Reading a nanobody interface with an Emticicia adhesin

The starting design is a 124-residue nanobody modelled against an adhesin from Emticicia, possibly just one domain of that protein.

Target: MIVFTPEAKKEILRTFSSPGIPDGYALRVGMKGGACSGSYLLGLDKASVHDEVYEIEGVVVVIDRRHLMYVIGTKIDYTQTDAGAGFVIMKE

Starting nanobody: QVQLVESGGGSVQAGGSLRLSCAASGSLSSFNSVAWFRQAPGKGREGVAVIDDGTYYADAVKGRFTISQDNAKNTLYLQMNSLKPEDTAMYYCAASNTYVTDNLSYLDFLFGYWGQGTQVTVSS

Backbone model:
Amino acid sequence: MIVFTPEAKKEILRTFSSPGIPDGYALRVGMKGGACSGSYLLGLDKASVHDEVYEIEGVVVVIDRRHLMYVIGTKIDYTQTDAGAGFVIMKE
Amino acid sequence: QVQLVESGGGSVQAGGSLRLSCAASGSLSSFNSVAWFRQAPGKGREGVAVIDDGTYYADAVKGRFTISQDNAKNTLYLQMNSLKPEDTAMYYCAASNTYVTDNLSYLDFLFGYWGQGTQVTVSS
């Protein structure tokens, strides 16, 4: 399944605490780009009929069924480096 | 550290055009996503245009705004045509180490690199 580091979970939960986000939005974890070069994506989105919905460590996650086999086993981190801050998604 | 500095904002009459620039101190091409956001007074910061595996626009600006990137000059641009009073906002350049959904709503938490912003004011 998907794993969040403590830093990533903190940043995600802080975002969902924002008063401007409508009910029903969850964290989308998926794929973007071509078949040979597909890359992980993140966003906020509502579940559709093509999604599976999970609750992982207090985070509601939506995943398009077509992306499940690619995103299972990933780790989502939030890092701060000399180059800046941001989320990083990697296969474990 | 990568710094982003916007320029090109100003006041313009409705129907006019402006071109925003965002100079980066590091390589823009190393990011997975680069984008323009805007924030009007009393509103949240919203995505305007994004480049990642493709180019995506908010519905409100499609056909009027064009995002582009010049890697040789390490600069991100936003060409804004047919400007409306509703386009009045502080405009921000931003970058991320992740790809993002093509729904530009509520994306700002995914961007960890931000400029200071440049004001665009469109009068009727």

Nothing here was measured: every structure and every effect on binding is a computed prediction. Numbering runs sequentially along each chain rather than following an antibody scheme, and mutations are always in the binder.

The binder's CDR3 loop makes most of the contacts. Its Y99 and T101 form backbone hydrogen bonds with target L42, while Y106, F109 and L110 cover a largely hydrophobic patch including target I21, L44 and F87. In CDR2, D52, D53 and Y56 gather around target K32. This design is the first current lead.

1. Problem: Binder D52 forms a salt bridge with target K32, and F109 rests against target T15, L44 and F87. Predict the direction in which D52I/F109Y shifts affinity. Solution: Downward; predicted affinity drops sharply. I52 makes no lasting contact, and Y109 leaves target L44 and F87 to hydrogen-bond with target S18. Losing both a charge pair and hydrophobic contact probably outweighs the new bond.

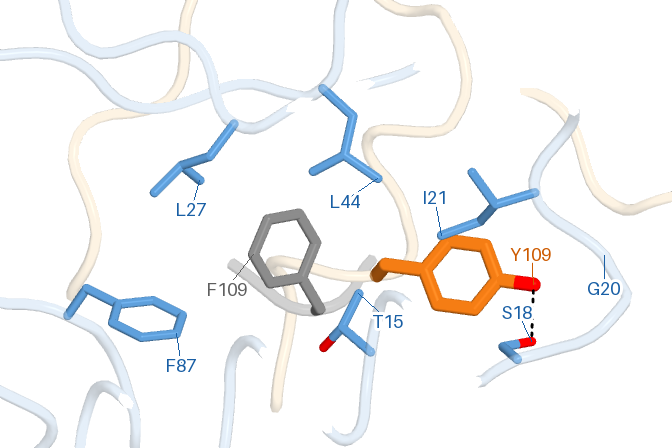
F109Y near target S18, L44 and F87, with the old side chain gray, the new one orange and target residues blue. Dashes in these pictures mark polar contacts in a single prediction; the description keeps to bonds found in a majority of the models.

2. Problem: Binder Y56 touches target K32, and T101 lies against target R28 and G43. Would Y56W/T101D outcompete the current lead? Solution: No, it is predicted to lose badly. No reliable binding arrangement emerges. A larger ring or a charge beside the backbone pairing might be responsible, but the two cannot be separated.

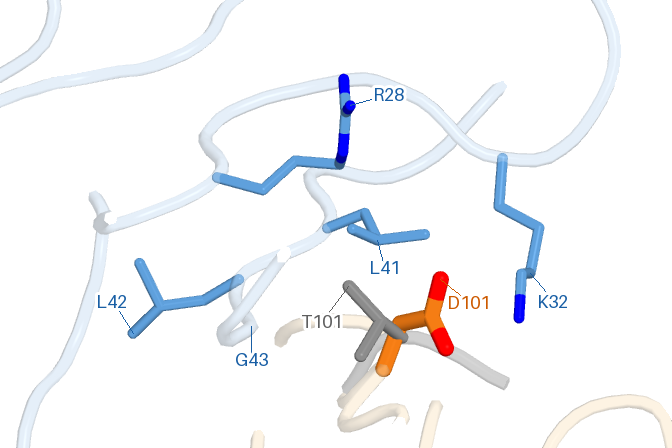
T101D with target R28, L42 and G43.

3. Problem: Binder D53 touches target K32 and hydrogen-bonds to the backbone of target G33, while Y99 lies along target K32, S39 and L41. Would D53S/Y99S hurt the binder's grip? Solution: Yes, it is expected to weaken binding. S99 keeps the backbone pairing and adds hydrogen bonds to target S39 and Y40, but both serines largely lose target K32, perhaps because they are too short.

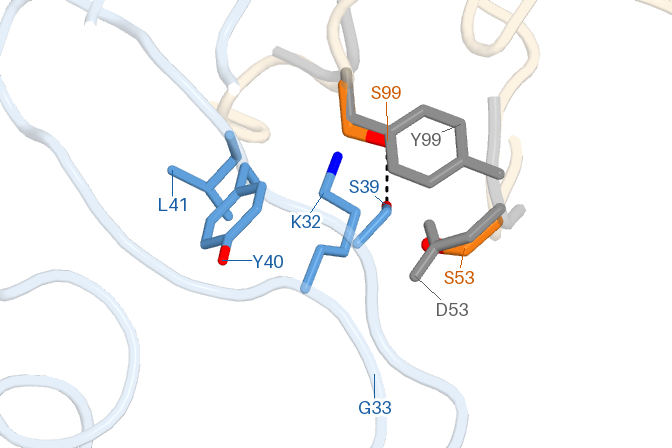
Y99S and D53S near target K32, G33 and S39.

4. Problem: Binder D53 sits against target K32 and G33, and the backbone of V100 hydrogen-bonds to that lysine. Which way does D53W/V100L shift affinity? Solution: Downward, and steeply, in the prediction. The complex has no dependable pose. Both replacements are larger, so crowding around the lysine is possible.

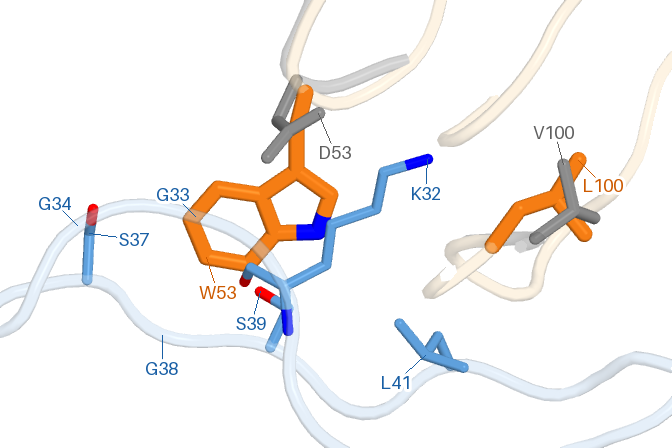
D53W and V100L near target K32 and G33, with the variant laid onto the earlier design's pose.

5. Problem: Binder N103 only grazes target Y25, L44 and D45, while F109 contacts target T15, L44 and F87. Would N103D/F109Y outcompete the current lead? Solution: No, it is predicted to fall far behind, with no trustworthy pose. Both F109Y variants fare poorly, suggesting that a hydroxyl suits this hydrophobic site badly, though neither isolates it.

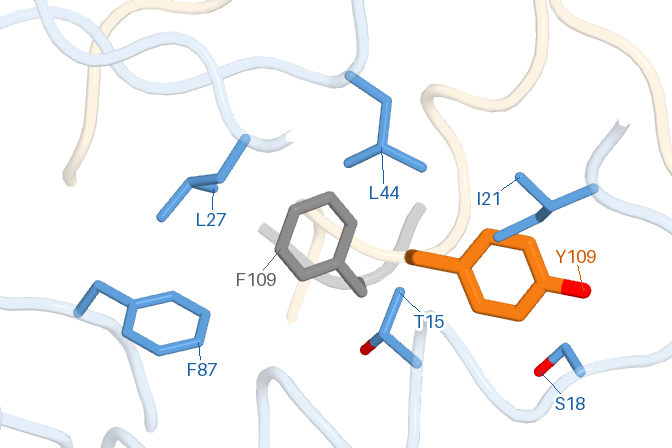
F109Y among target T15, L44 and F87.

6. Problem: Binder D53 meets target K32 and G33, and T101 meets target R28 and G43. Would D53G/T101S hurt the grip? Solution: No, predicted binding holds about steady. Those contacts fade, but S101 retains the backbone bond to target L42. New hydrogen bonds, from binder T98 to target F87 and binder N103 to target D45, may compensate. The current lead stays.

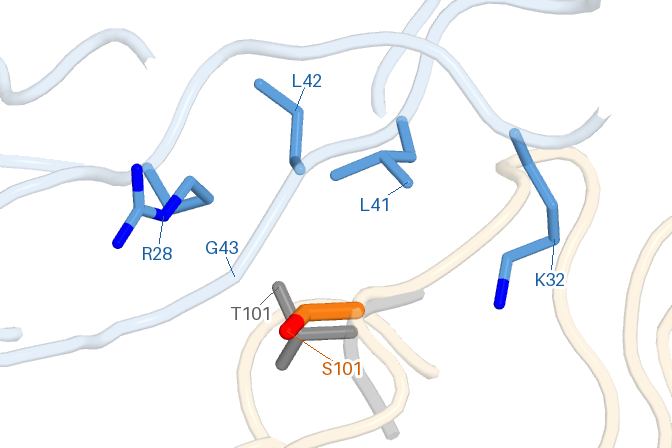
T101S beside target R28, L42 and G43.

7. Problem: Binder N103 skims target Y25, L44 and D45, and L110 rests on target L42 and F87. Predict how N103D/L110I shifts affinity. Solution: Upward; affinity likely rises, and this variant becomes the current lead. I110 keeps both hydrophobic partners and D103 only brushes target Y25, so the contacts do not explain the gain. Its inclusion of N103D does strengthen the suspicion against F109Y in variant 5.

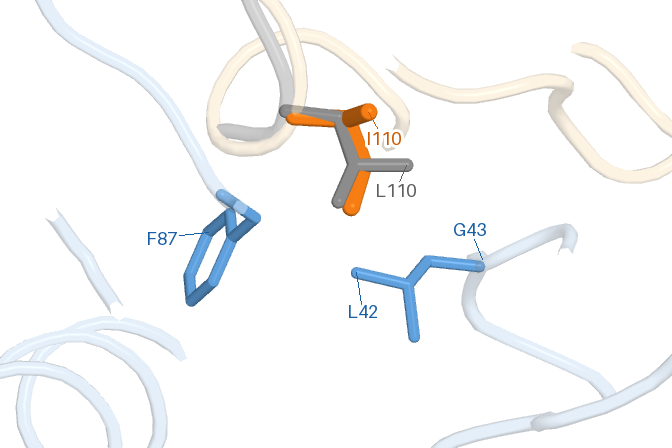
L110I with target L42, G43 and F87.

8. Problem: Binder V100 bonds through its backbone to target K32, while S105 has no persistent contact. Would V100N/S105G outcompete the current lead? Solution: No, it is predicted to lose by a wide margin. The binder shifts, N100 merely grazes target L42 and G43, and D52 loses its salt bridge to target K32, despite new bonds elsewhere. Replacing a branched residue and adding flexible glycine may loosen the loop.

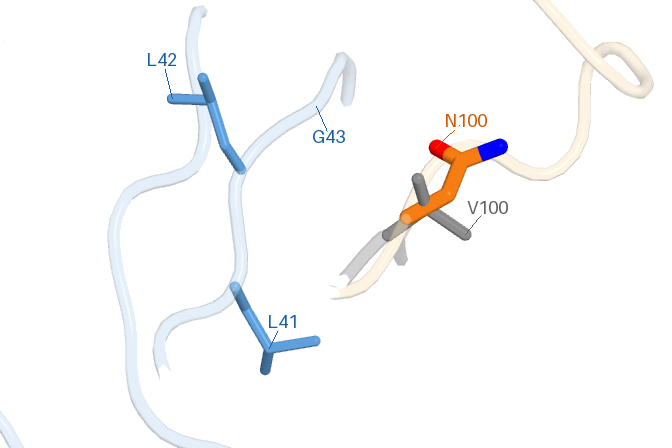
V100N near target L41, L42 and G43.

9. Problem: Binder I110 touches target L42 and F87, and Y113 lies against target A83 and G84, bonding to their backbones. Would I110V/Y113N hurt the grip? Solution: No, it is predicted to improve it, making this the current lead. V110 keeps only target L42, and N113 only the bond to target A83. However, binder Q1, F31 and F109 gain contact with target G84, A83 and G43, respectively. The smaller side chains may together let the binder settle closer.

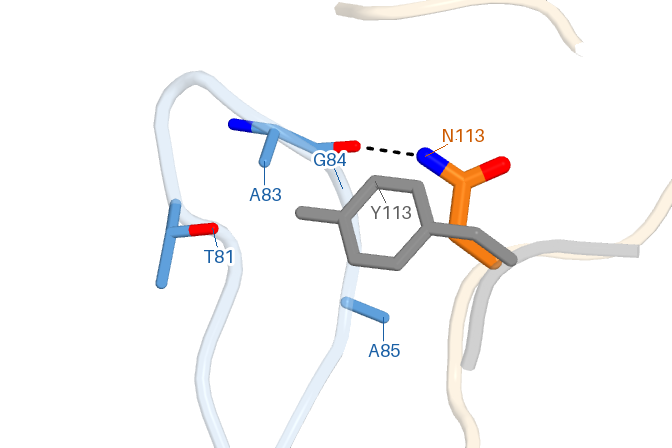
Y113N beside target A83 and G84.

10. Problem: In the current lead, D53 forms a salt bridge with target K32, and G112 lightly touches target Y78 and A85. Which way does D53F/G112S shift affinity? Solution: Downward; affinity likely drops. F53 lies against target K32 and G33 without pairing charges, and S112 remains peripheral. The lost bridge may matter, although an earlier design tolerated glycine at 53, so added bulk at either site is also a candidate.

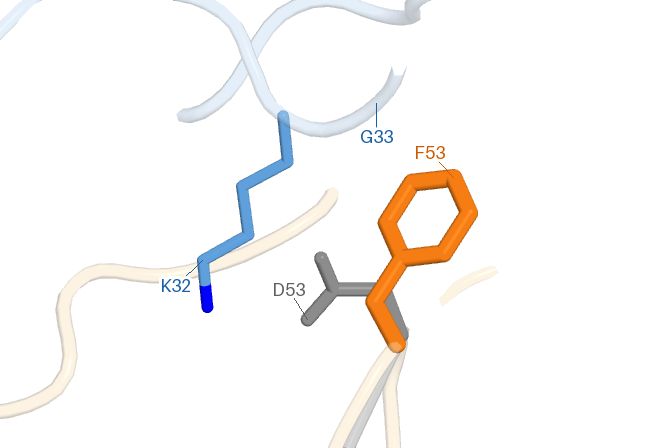
D53F next to target K32 and G33.

11. Problem: Binder Y99 lies along target K32, S39 and L41, and F109 now reaches target T15, L27, G43, L44 and F87. Would Y99F/F109P outcompete the current lead? Solution: No, the prediction is far worse and yields no credible pose. Y99F removes only a hydroxyl, whereas proline removes an aromatic ring and constrains the backbone, making it the likelier cause.

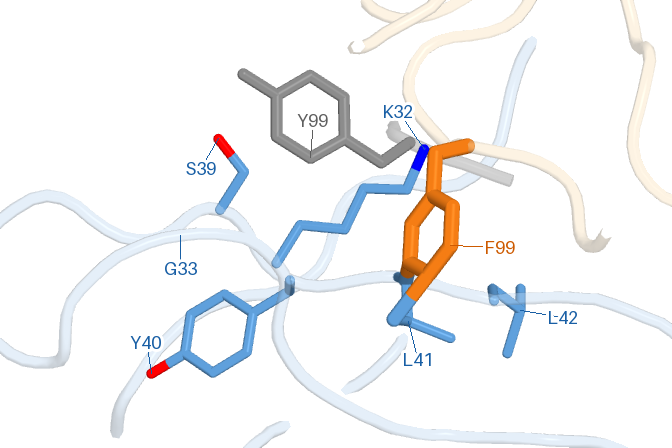
Y99F near target K32, S39 and L41.

12. Problem: Binder Y99 contacts target K32, S39 and L41, and N113 bonds to the backbone of target A83. Would Y99R/N113Y hurt the grip? Solution: Yes, modelled binding weakens. R99 preserves the tyrosine's contacts but brings positive charge near target K32. Y113 covers target A83 and G84 again, while binder F31 and Q1 lose those contacts. Either repulsion or the restored bulk could be responsible.

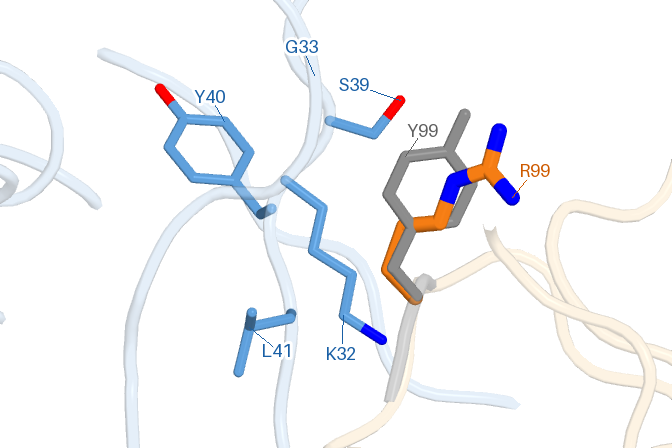
Y99R alongside target K32, S39 and L41.

13. Problem: Binder Y99 and T101 both pair with the backbone of target L42, and also touch target K32 and R28, respectively. Predict how Y99F/T101S shifts affinity. Solution: Neither direction; affinity is likely about unchanged, and the current lead stays. F99 reproduces the tyrosine's contacts, and S101 keeps its backbone bond while giving up target R28 and G43. The hydroxyl at 99 seems dispensable, pointing further to F109P in variant 11.

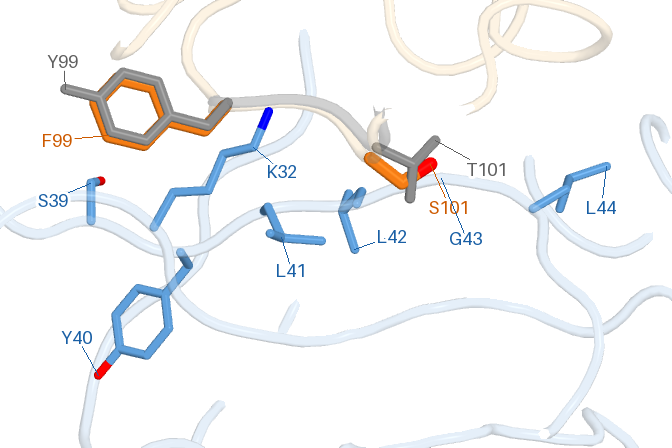
Y99F and T101S along target S39, Y40, L41 and L42.

14. Problem: Binder D103 brushes target Y25, and Y106 nestles among target I21, P22, Y25 and L44. Would D103L/Y106W outcompete the current lead? Solution: No, it is expected to lose heavily. L103 leans on target Y25, but W106 trades target Y25 and L44 for G20, and binder D102 loses a salt bridge to target K32. The larger ring may fit poorly, or leucine may disturb the loop.

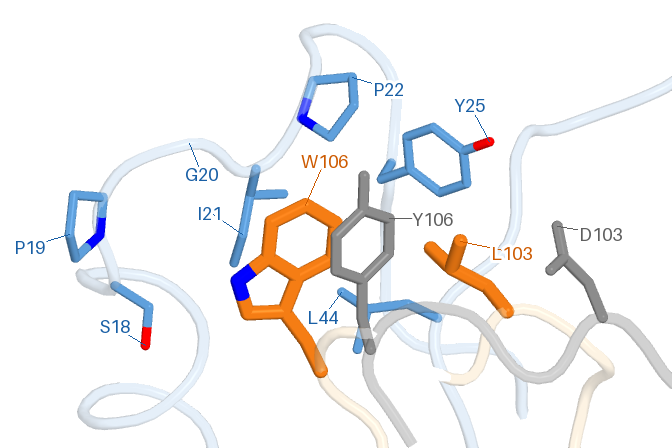
Y106W and D103L near target G20, I21, P22 and Y25.

15. Problem: Binder D52 pairs with the charge of target K32, and Y99 lies against that same lysine. Would D52L/Y99S hurt the grip? Solution: Yes, predicted binding weakens greatly. L52 hardly reaches target K32, and binder S99, D53 and V100 all lose contacts with it, although S99 retains its backbone pairing. As in variant 1, replacing D52 with a hydrophobic residue seems to unsettle the cluster around the lysine.

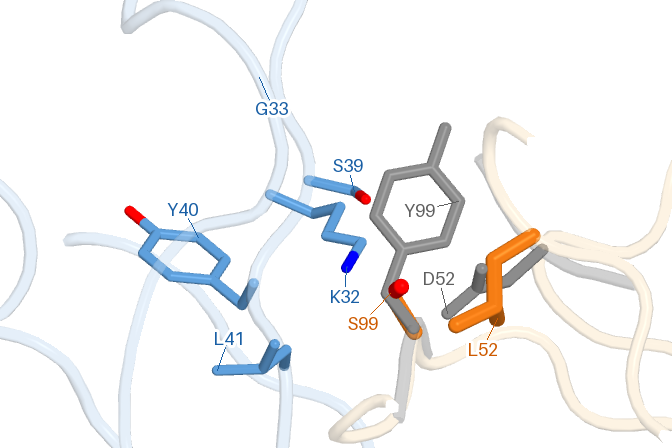
Y99S and D52L around target K32, S39 and L41.

16. Problem: Binder T101 touches target R28 and G43, and Y106 contacts target I21, P22, Y25 and L44. Which way does T101S/Y106D shift affinity? Solution: Downward; a large drop is predicted. S101 keeps its backbone bond, while D106 retains only target I21 and L44. Since T101S was tolerated twice, the probable cause is a short, charged side chain replacing a ring on a hydrophobic surface.

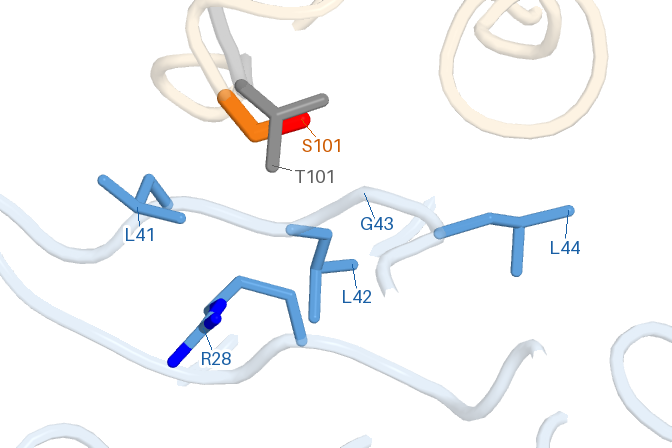
T101S near target R28, L42 and G43.

The best design is variant 9, which carries N103D/L110V/Y113N relative to the start. It has a confidently modelled interface and is predicted to bind far better than the starting nanobody.

Final nanobody: QVQLVESGGGSVQAGGSLRLSCAASGSLSSFNSVAWFRQAPGKGREGVAVIDDGTYYADAVKGRFTISQDNAKNTLYLQMNSLKPEDTAMYYCAASNTYVTDDLSYLDFVFGNWGQGTQVTVSS

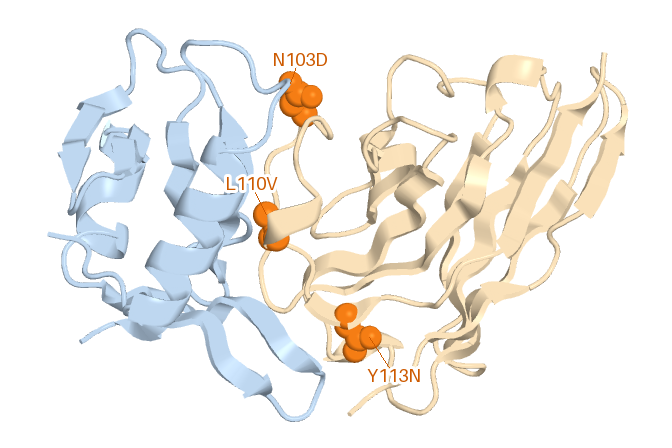
The final complex, with the target pale blue, the binder pale orange and side chains that differ from the start as orange spheres.

The predictions favor a binder whose residues 99 and 101 pair with the backbone of target Y40 and L42, with tyrosine or phenylalanine at 99 and threonine or serine at 101. Target K32 is best surrounded by aspartates at 52, 53 and 102, with valine retained at 100. The hydrophobic patch suits binder Y106 and F109, with a compact valine at 110, while asparagine at 113 and aspartate at 103 accompany the predicted gains. Because mutations came in pairs, individual preferences remain inferences. The predictions discourage hydrophobic residues at 52, large rings at 53, serine or arginine at 99, and the replacements tried at 106 and 109, whether larger, more polar or more rigid.